The target is an IclR-ED domain-containing protein from the Burkholderia cepacia complex.

Target sequence: MFVGRPYAVDLFATTRVTTALFVQDGSSTVRCVEKIHGPNEPLDTGNPGTCAPMHCTAAGKVILAFSGKATAQLPESLVQYTPRTIGDPAILNKELALIRRDGYGIEGEEWRRGVSAVAVPIVNRYNQVLGALSCGGQSAVSDWTDETMVQVRKIAEIMKDQARRIATAMESTRGS

Starting minibinder sequence: MEYIKMSPKDIEKLGLREIFGLDDEPNLEIFVKVEGDVVKFKVKTDKGTLYIDILFDEFLKLVN

Folding the sequences together gives this model.
């Protein structure tokens, strides 16, 4: 079965930012299934097979936003991993609404200090969320500027195009 | 465990050029190793080196 792996490799080649594919693994976690990176990848940036909380990762938040799953599937309290983690489900739901509006989600040091990411959902023609495409790495929120956010929005548009191609490629292999 | 260079015949047999979207790379070298449940590829191209790490079970789906 051939899936949309070439488009994730192409995204890395275009952006030079560590790129990963995530799937939901249980009610409140995501699992990394593929990572594309350069020779100087920092340790502990997430490896395939590792699980991460959905409420504090870019990939997890976009899967939550687009899967139609309500906050009723989240724990009554959300674990704080950093001072930036969203621990209040009401605040998280407001962020999920913005993610649905914008088509991408951002993680700013919310799971690990010094690590930030942007993600987009991979959605098939039946509106099923297959996973998330993520770009991220070492980035401190204190270094962000208005130009940082302009660049993030531009990268997110490229990522949306690649995620659409991934979803289409998966349907083509299944259509045989 | 150390990366092992894959033969051009094994690269073609597994369809790795298509899987990775590297059909247009004339001087492609691919090295592979397995660490736990992850298959790791070191991919050398004229444009530079990139690393592709995939869950073993997910990789099997790509080549089957």
């Amino acid at each position: 079965m051939f899936v949309g792996r070439p488009y994730a490799v192409d995204l890395f080649a275009t952006t030079r930012v560590t790129t990963a594919l995530f799937v939901q693994d249980g009610s409140s976690t995501v699992r990394c299934v593929e990572k594309i990176h350069g020779p100087n990848e920092p340790l502990d940036t997430g490896n395939p097979g590792t699980c991460a909380p959905m409420h504090c990762t870019a990939a997890g938040k976009v899967i939550l936003a687009f899967s139609g799953k309500a906050t009723a599937q989240l724990p009554e309290s959300l674990v704080q991993y950093t001072p930036r983690t969203i621990g209040d489900p009401a605040i998280l739901n407001k962020e999920l609404a913005l993610i649905r509006r914008d088509g991408y989600g951002i993680e700013g040091e919310e799971w690990r200090r010094g690590v930030s990411a942007v993600a987009v959902p991979i959605v098939n023609r039946y509106n099923q969320v297959l996973g998330a495409l993520s770009c991220g790495g070492q980035s401190a929120v204190s270094d962000w500027t208005d130009e940082t956010m302009v660049q993030v929005r531009k990268i997110a548009e490229i990522m949306k195009d690649q995620a659409r191609r991934i979803a289409t490629a998966m349907e083509s292999t299944r259509g045989s | 465990m150390e990366y092992i260079k894959m033969s051009p015949k094994d690269i073609e047999k597994l369809g790795l050029r298509e899987i990775f979207g590297l059909d247009d790379e004339p001087n492609l070298e691919i090295f592979v190793k397995v660490e736990g449940d992850v298959v790791k590829f070191k991919v050398k191209t004229d444009k530079g080196t990139l690393y592709i790490d995939i869950l073993f079970d997910e990789f099997l789906k790509l080549v089957n």

All structures, and all judgments of whether a mutation strengthens, weakens or maintains binding, are computed rather than measured.

## Mutant 1

V38A+L50R+E58R is predicted to be severely damaging. In the starting design, binder V38 rests on target P48, L50 on target F12 and E58 on target V33. The mutant cannot be placed reliably, so its contacts are unknown. Shrinking one side chain while bringing two arginines to nonpolar partners is a plausible cause. The start remains the working design.

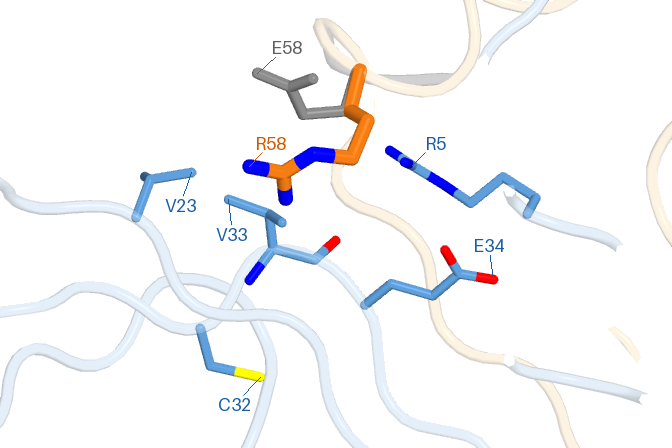
E58R overlaid on the earlier design's pose, with the old side chain gray, the new one orange, and target R5, V23, C32, V33 and E34 blue. Each close-up shows one of several predicted models, with close polar atoms joined by dashes; the text goes by what most predictions agree on, which may be fewer bonds.

## Mutant 2

M1S+I19M is predicted to be tolerated, with no clear gain, and is not kept. Binder position 1 makes no lasting contact in either form, and methionine at 19, in helix 2, lies against target R5 just as isoleucine does. Binder L62 loses its contact with target V3 at no apparent cost.

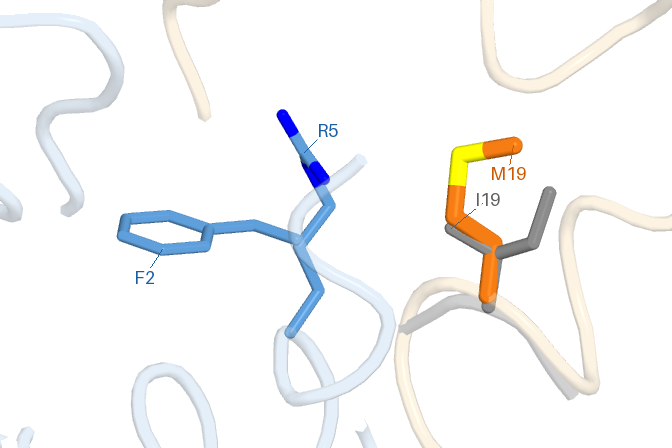
Binder I19M beside target F2 and R5.

## Mutant 3

With F20L+Y51F, the modelled interface deteriorates. Binder position 51, in strand 3, keeps its backbone hydrogen bond to target H37 and its packing against H37, G38 and P39. Position 20, in helix 2, only grazes the target, at P6 and V9 before and at R5 and V9 after. These small differences do not explain the loss.

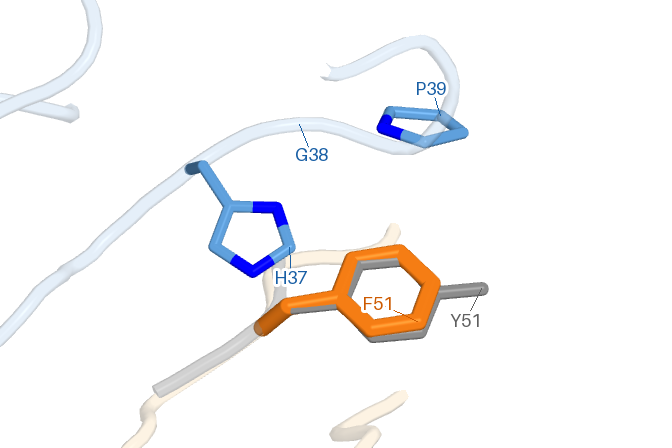
Binder Y51F with target H37, G38 and P39.

## Mutant 4

I52W+L55H, which alters strand 3 twice, is predicted to bind worse. Binder I52 touches target I36, whereas tryptophan also reaches R5 and E34, hydrogen bonding to the latter. Histidine at 55 retains the backbone bond to target V33 but no longer packs against it, and binder L62 leaves target V3. The added polar partners may be poor compensation for the lost nonpolar contacts.

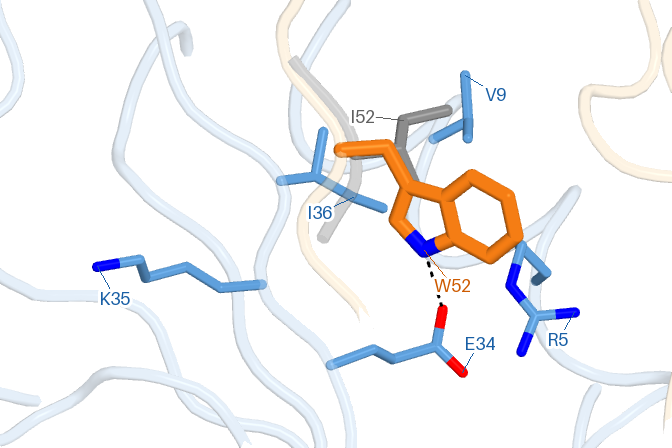
Binder I52W among target R5, V9, E34, K35 and I36.

## Mutant 5

Y51Q+L55Q is predicted to be damaging. Both backbone hydrogen bonds survive, but binder Q51 gives up target G38 and P39, and Q55 trades packing on target V33 for contact and a hydrogen bond with R31. Binder L62 again loses target V3. This suggests that strand pairing needs support from side chains that cover the neighboring nonpolar surface, which flexible, polar glutamine does poorly.

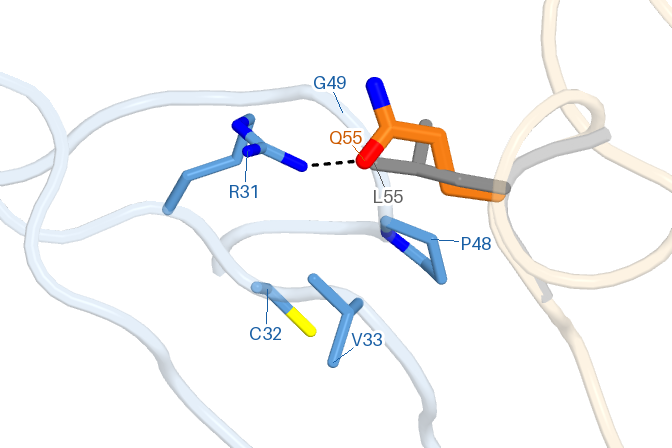
Binder L55Q near target R31, V33, P48 and G49.

## Mutant 6

The modelled interface deteriorates sharply with G21S+I52T. Threonine at binder position 52 abandons target I36 and hydrogen bonds to R5 and E34 instead. Serine at 21 presses on target P6, which the loop glycine only brushes. The new bonds may not repay the loss of hydrophobic burial, and the loop may need glycine's backbone freedom, but the two effects cannot be separated.

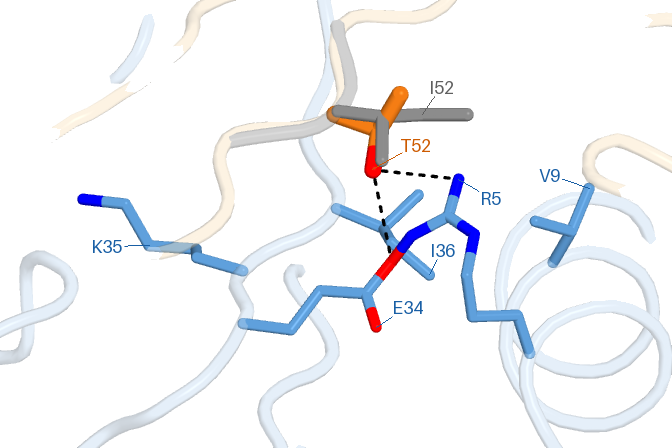
Binder I52T with target R5, E34 and I36.

## Mutant 7

V38H+L55D+N64T is predicted to bind far worse. No dependable bound structure emerges, so only the old contacts offer clues. Binder V38 and L55 share target P48, and L55 also covers V33 and G49, while binder N64 has no stable partner. Placing histidine and a charged aspartate on this nonpolar patch probably carries a heavy desolvation cost.

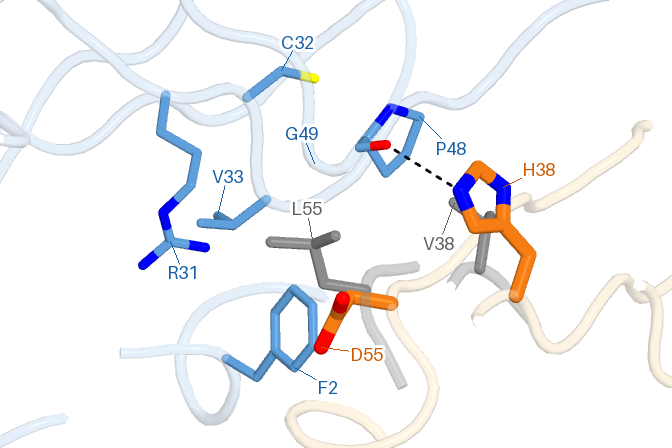
Binder L55D and V38H with target R31, V33, P48 and G49.

## Mutant 8

E18V+G21A+L55F is predicted to be highly damaging. Binder F55 retains all of leucine's partners, position 18 stays at the fringe, A21 settles against target P6, and L62 loses target V3. The contacts hardly account for so large a drop. As in mutant 6, it accompanies the replacement of binder G21, although the bulk of F55 or a helix-disfavoring valine at 18 could also matter.

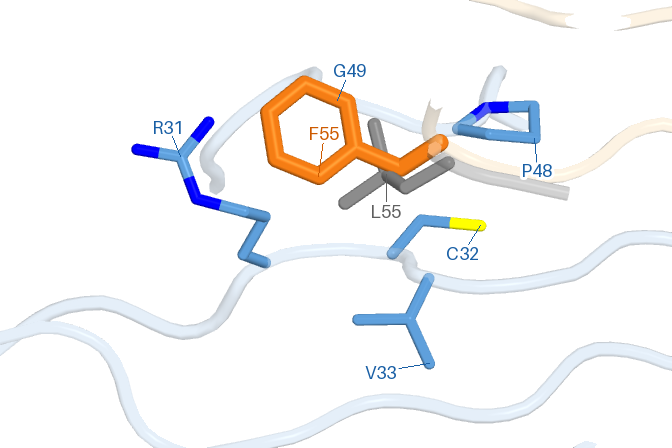
Binder L55F beside target R31, C32, V33, P48 and G49.

## Mutant 9

With K42E+L50M, the modelled interface improves, and this mutant becomes the working design. Leucine at binder position 50, in strand 3, reaches only target F12, while the longer, flexible methionine spans V9 and F12. Binder F20 now also packs against V9, and E58 hydrogen bonds to the backbone of target F2. Fuller coverage of the hydrophobic helix face is the likely benefit. Binder position 42, in strand 2, has no persistent contact either way, though its charge reversal could contribute.

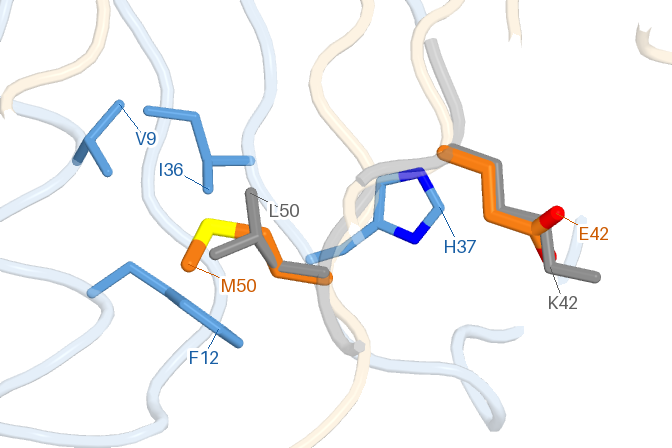
Binder L50M and K42E with target V9, F12, I36 and H37.

## Mutant 10

I19M+D23E+L62A is predicted to be advantageous, and all three mutations are carried forward. Binder position 19 skims target R5 and P6 before and after, and loop position 23 has no steady partner. In helix 3, A62 gives up leucine's packing on target V3 and lightly touches target M1. Binder E58 moves onto V3, losing its bond to F2. A smaller residue may let the helix settle differently, but the contacts offer no firm explanation.

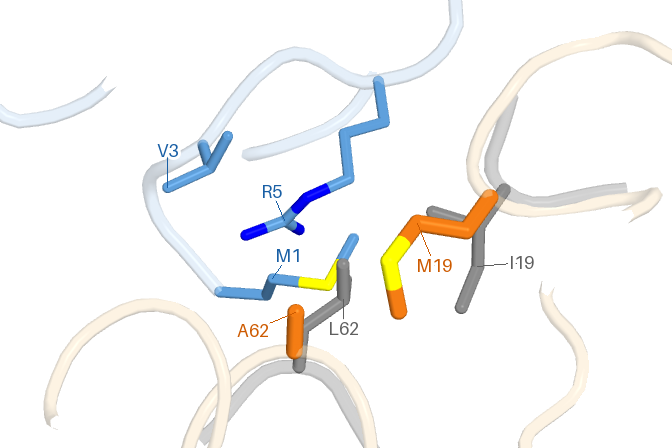
Binder L62A and I19M near target M1, V3 and R5.

## Mutant 11

M50Y+Y51N+E58D is predicted to bind much worse than the working design. Binder Y50 adds target I36 to its partners, and I54 gains target R5. However, N51 no longer covers target G38 and P39, D58 stops packing on target V3 and V33, and a backbone hydrogen bond between binder T49 and target R16 disappears. The shorter polar side chains probably leave too much surface uncovered, though tyrosine may also be too bulky at 50.

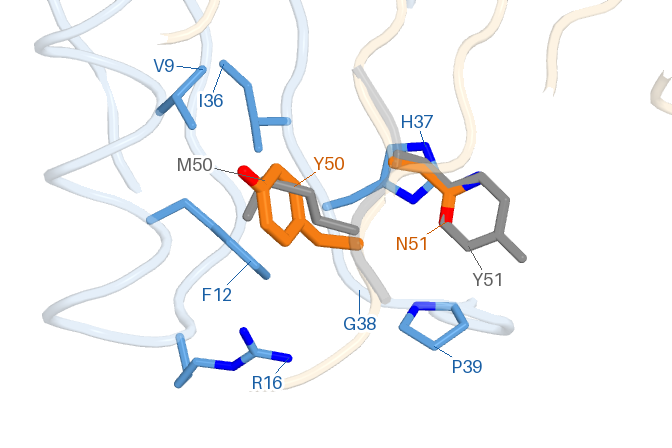
Binder Y51N and M50Y with target V9, F12, I36, H37, G38 and P39.

## Mutant 12

Y51F+E58V leaves predicted binding essentially unchanged, so the working design stands. Binder F51 reproduces tyrosine's contacts with target H37, G38 and P39, suggesting that the ring matters more than the hydroxyl. That makes F20L the likelier culprit in mutant 3, although the backgrounds differ. Binder V58 merely brushes target F2 and V3, so glutamate's packing on V3 and V33 appears dispensable, which shifts suspicion in mutant 11 toward positions 50 and 51.

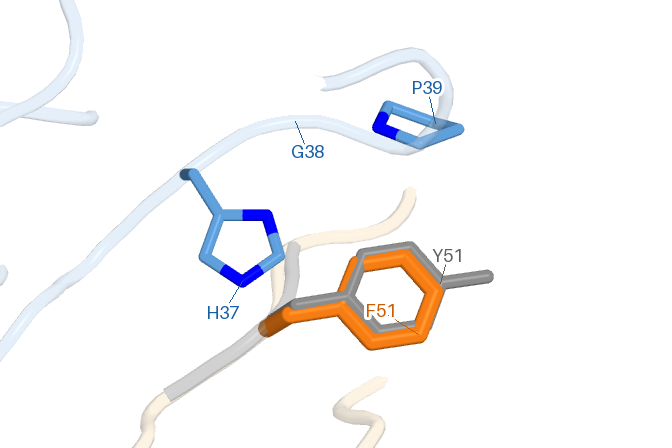
Binder Y51F alongside target H37, G38 and P39.

## Mutant 13

M1S+E58Y is predicted to bind better and becomes the working design. Binder position 1 still makes no lasting contact, and tyrosine at 58 meets the same target residues as glutamate, V3 and V33. An aromatic ring should suit two valines better than a carboxylate does. Since M1S is also part of the neutral mutant 2, E58Y is the more probable source of the gain, though it is not tested alone.

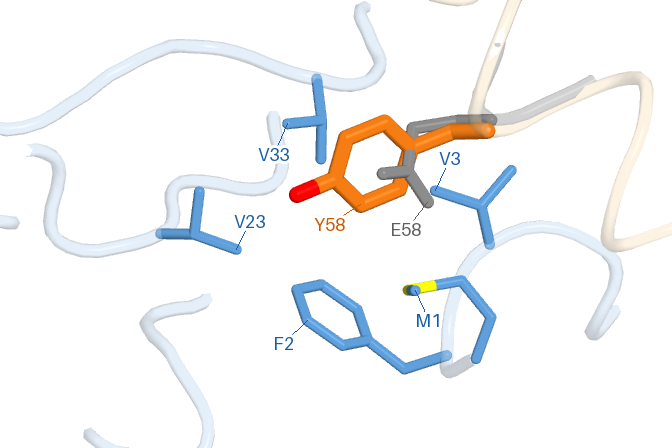
Binder E58Y among target M1, F2, V3, V23 and V33.

## Mutant 14

G21M+T49W makes the modelled interface deteriorate greatly. Binder M21 lies against target P6 and D10, where glycine scarcely reaches P6, and binder I54 gains target R5. Tryptophan at 49, like threonine, only skirts target R16, G38 and P39. Nothing in these contacts explains the drop. Serine, alanine and methionine at 21 all accompany large losses, consistent with a loop that needs glycine's flexibility or lacks room beside P6.

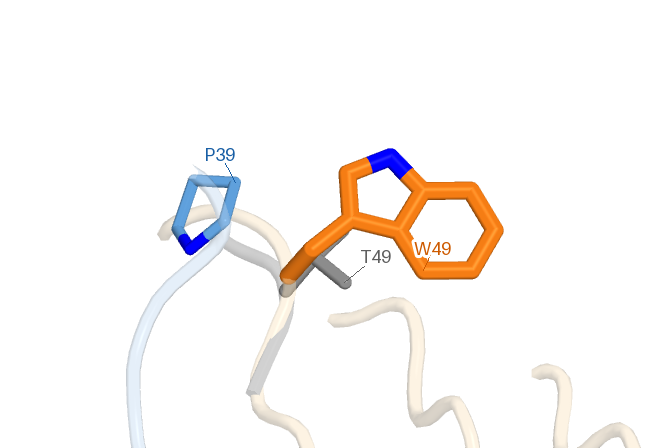
Binder T49W next to target P39.

## Mutant 15

M19I+M50L+Y58E, which restores three starting residues, is predicted to be damaging. Binder position 19 keeps target G4 and position 58 keeps target V3 and V33, but L50 loses target V9 and holds only F12. The result fits the proposed benefits of methionine's reach at 50 and tyrosine's ring at 58, without showing how much each supplies.

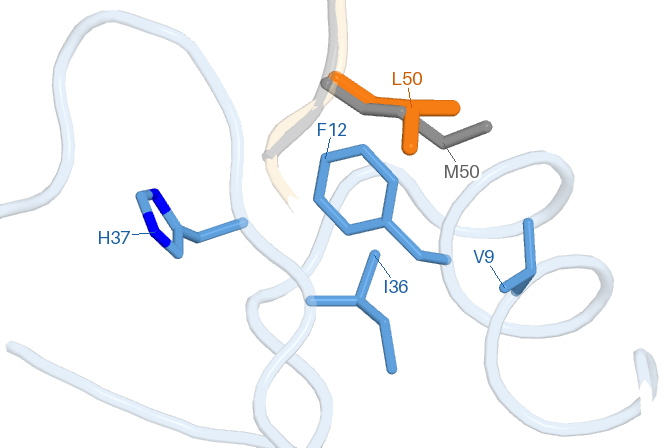
Binder M50L with target V9, F12, I36 and H37.

## Mutant 16

M50L+D53A+A62N is predicted to bind worse. Binder L50 again falls short of target V9. Alanine at 53, in strand 3, preserves the backbone bond to target K35 and the contact with P48, but cannot make aspartate's hydrogen bond to H37. Binder position 62 shifts from target V3 to F2. Each mutation removes an interaction, so any of them could be responsible.

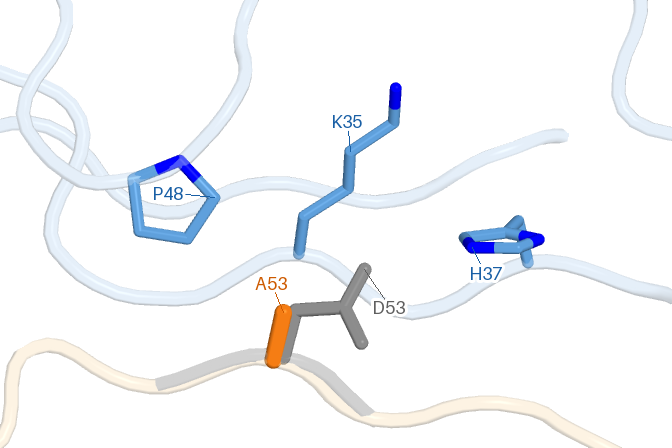
Binder D53A near target K35, H37 and P48.

## Mutant 17

The modelled interface deteriorates with T49P+I54V+Y58H. Binder P49 sits more closely on target P39 than threonine does. V54 keeps target E34 but exchanges V3 for R5, and H58 keeps target V33 but exchanges V3 for target M1. Uncovering V3 from two sides is a reasonable explanation, and proline, which lacks a backbone NH, may also disturb strand 3.

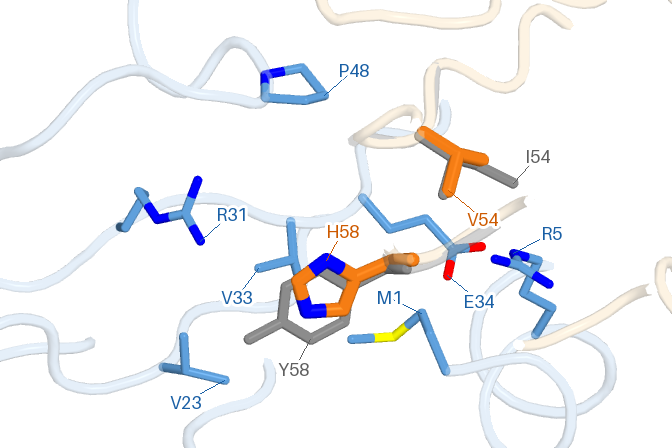
Binder Y58H and I54V with target M1, R5, V33 and E34.

## Mutant 18

Y58F+A62Q is predicted to be damaging. Binder F58 holds target V33 but moves from V3 to target M1, while Q62 touches V3 as alanine does. The tyrosine hydroxyl has no identified hydrogen bond to the target, so its role is uncertain. It may help orient the ring, or the larger glutamine may displace helix 3.

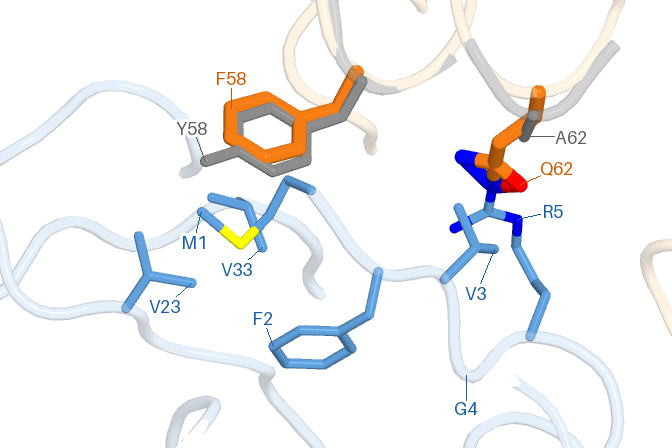
Binder Y58F and A62Q beside target M1, F2, V3 and V33.

## The final design

Mutant 13 is the best design overall. It carries M1S+I19M+D23E+K42E+L50M+E58Y+L62A, has a confidently modelled interface, and is predicted to bind far better than the start.

Final sequence: SEYIKMSPKDIEKLGLREMFGLEDEPNLEIFVKVEGDVVKFEVKTDKGTMYIDILFDYFLKAVN

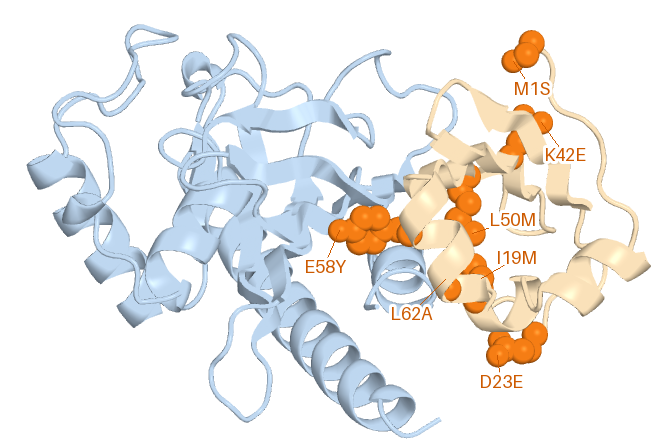
The final complex, with the target pale blue, the binder pale orange, and side chains that differ from the start as orange spheres.

## What this target wants

The predictions favor a binder strand that pairs with the target's, with backbone hydrogen bonds from binder positions 51, 53 and 55 to target H37, K35 and V33. Along it, they favor methionine at 50 to span target V9 and F12, tyrosine or phenylalanine at 51 over target G38 and P39, and aspartate at 53 to bond with target H37. Aliphatic residues complete the surface: binder I52 on target V9 and I36, I54 on V3 and E34, L55 on V33, P48 and G49, and V38 on P48.

Beside the strand, the preferred arrangement has binder Y58 across target V3 and V33, with a small alanine at 62. Binder M19 and K61 line the edge, touching target G4 and M1 respectively, and binder F20 and G21 appear worth preserving.

The predictions disfavor polar or charged replacements at binder positions 38, 50, 51, 52 and 55, large rings at 52 and 55, and added side chains at 21. Extra contacts or hydrogen bonds to target R5, R31 and E34 do not appear to make up for lost hydrophobic packing. Because every mutant combines mutations, these preferences for individual positions remain inferences.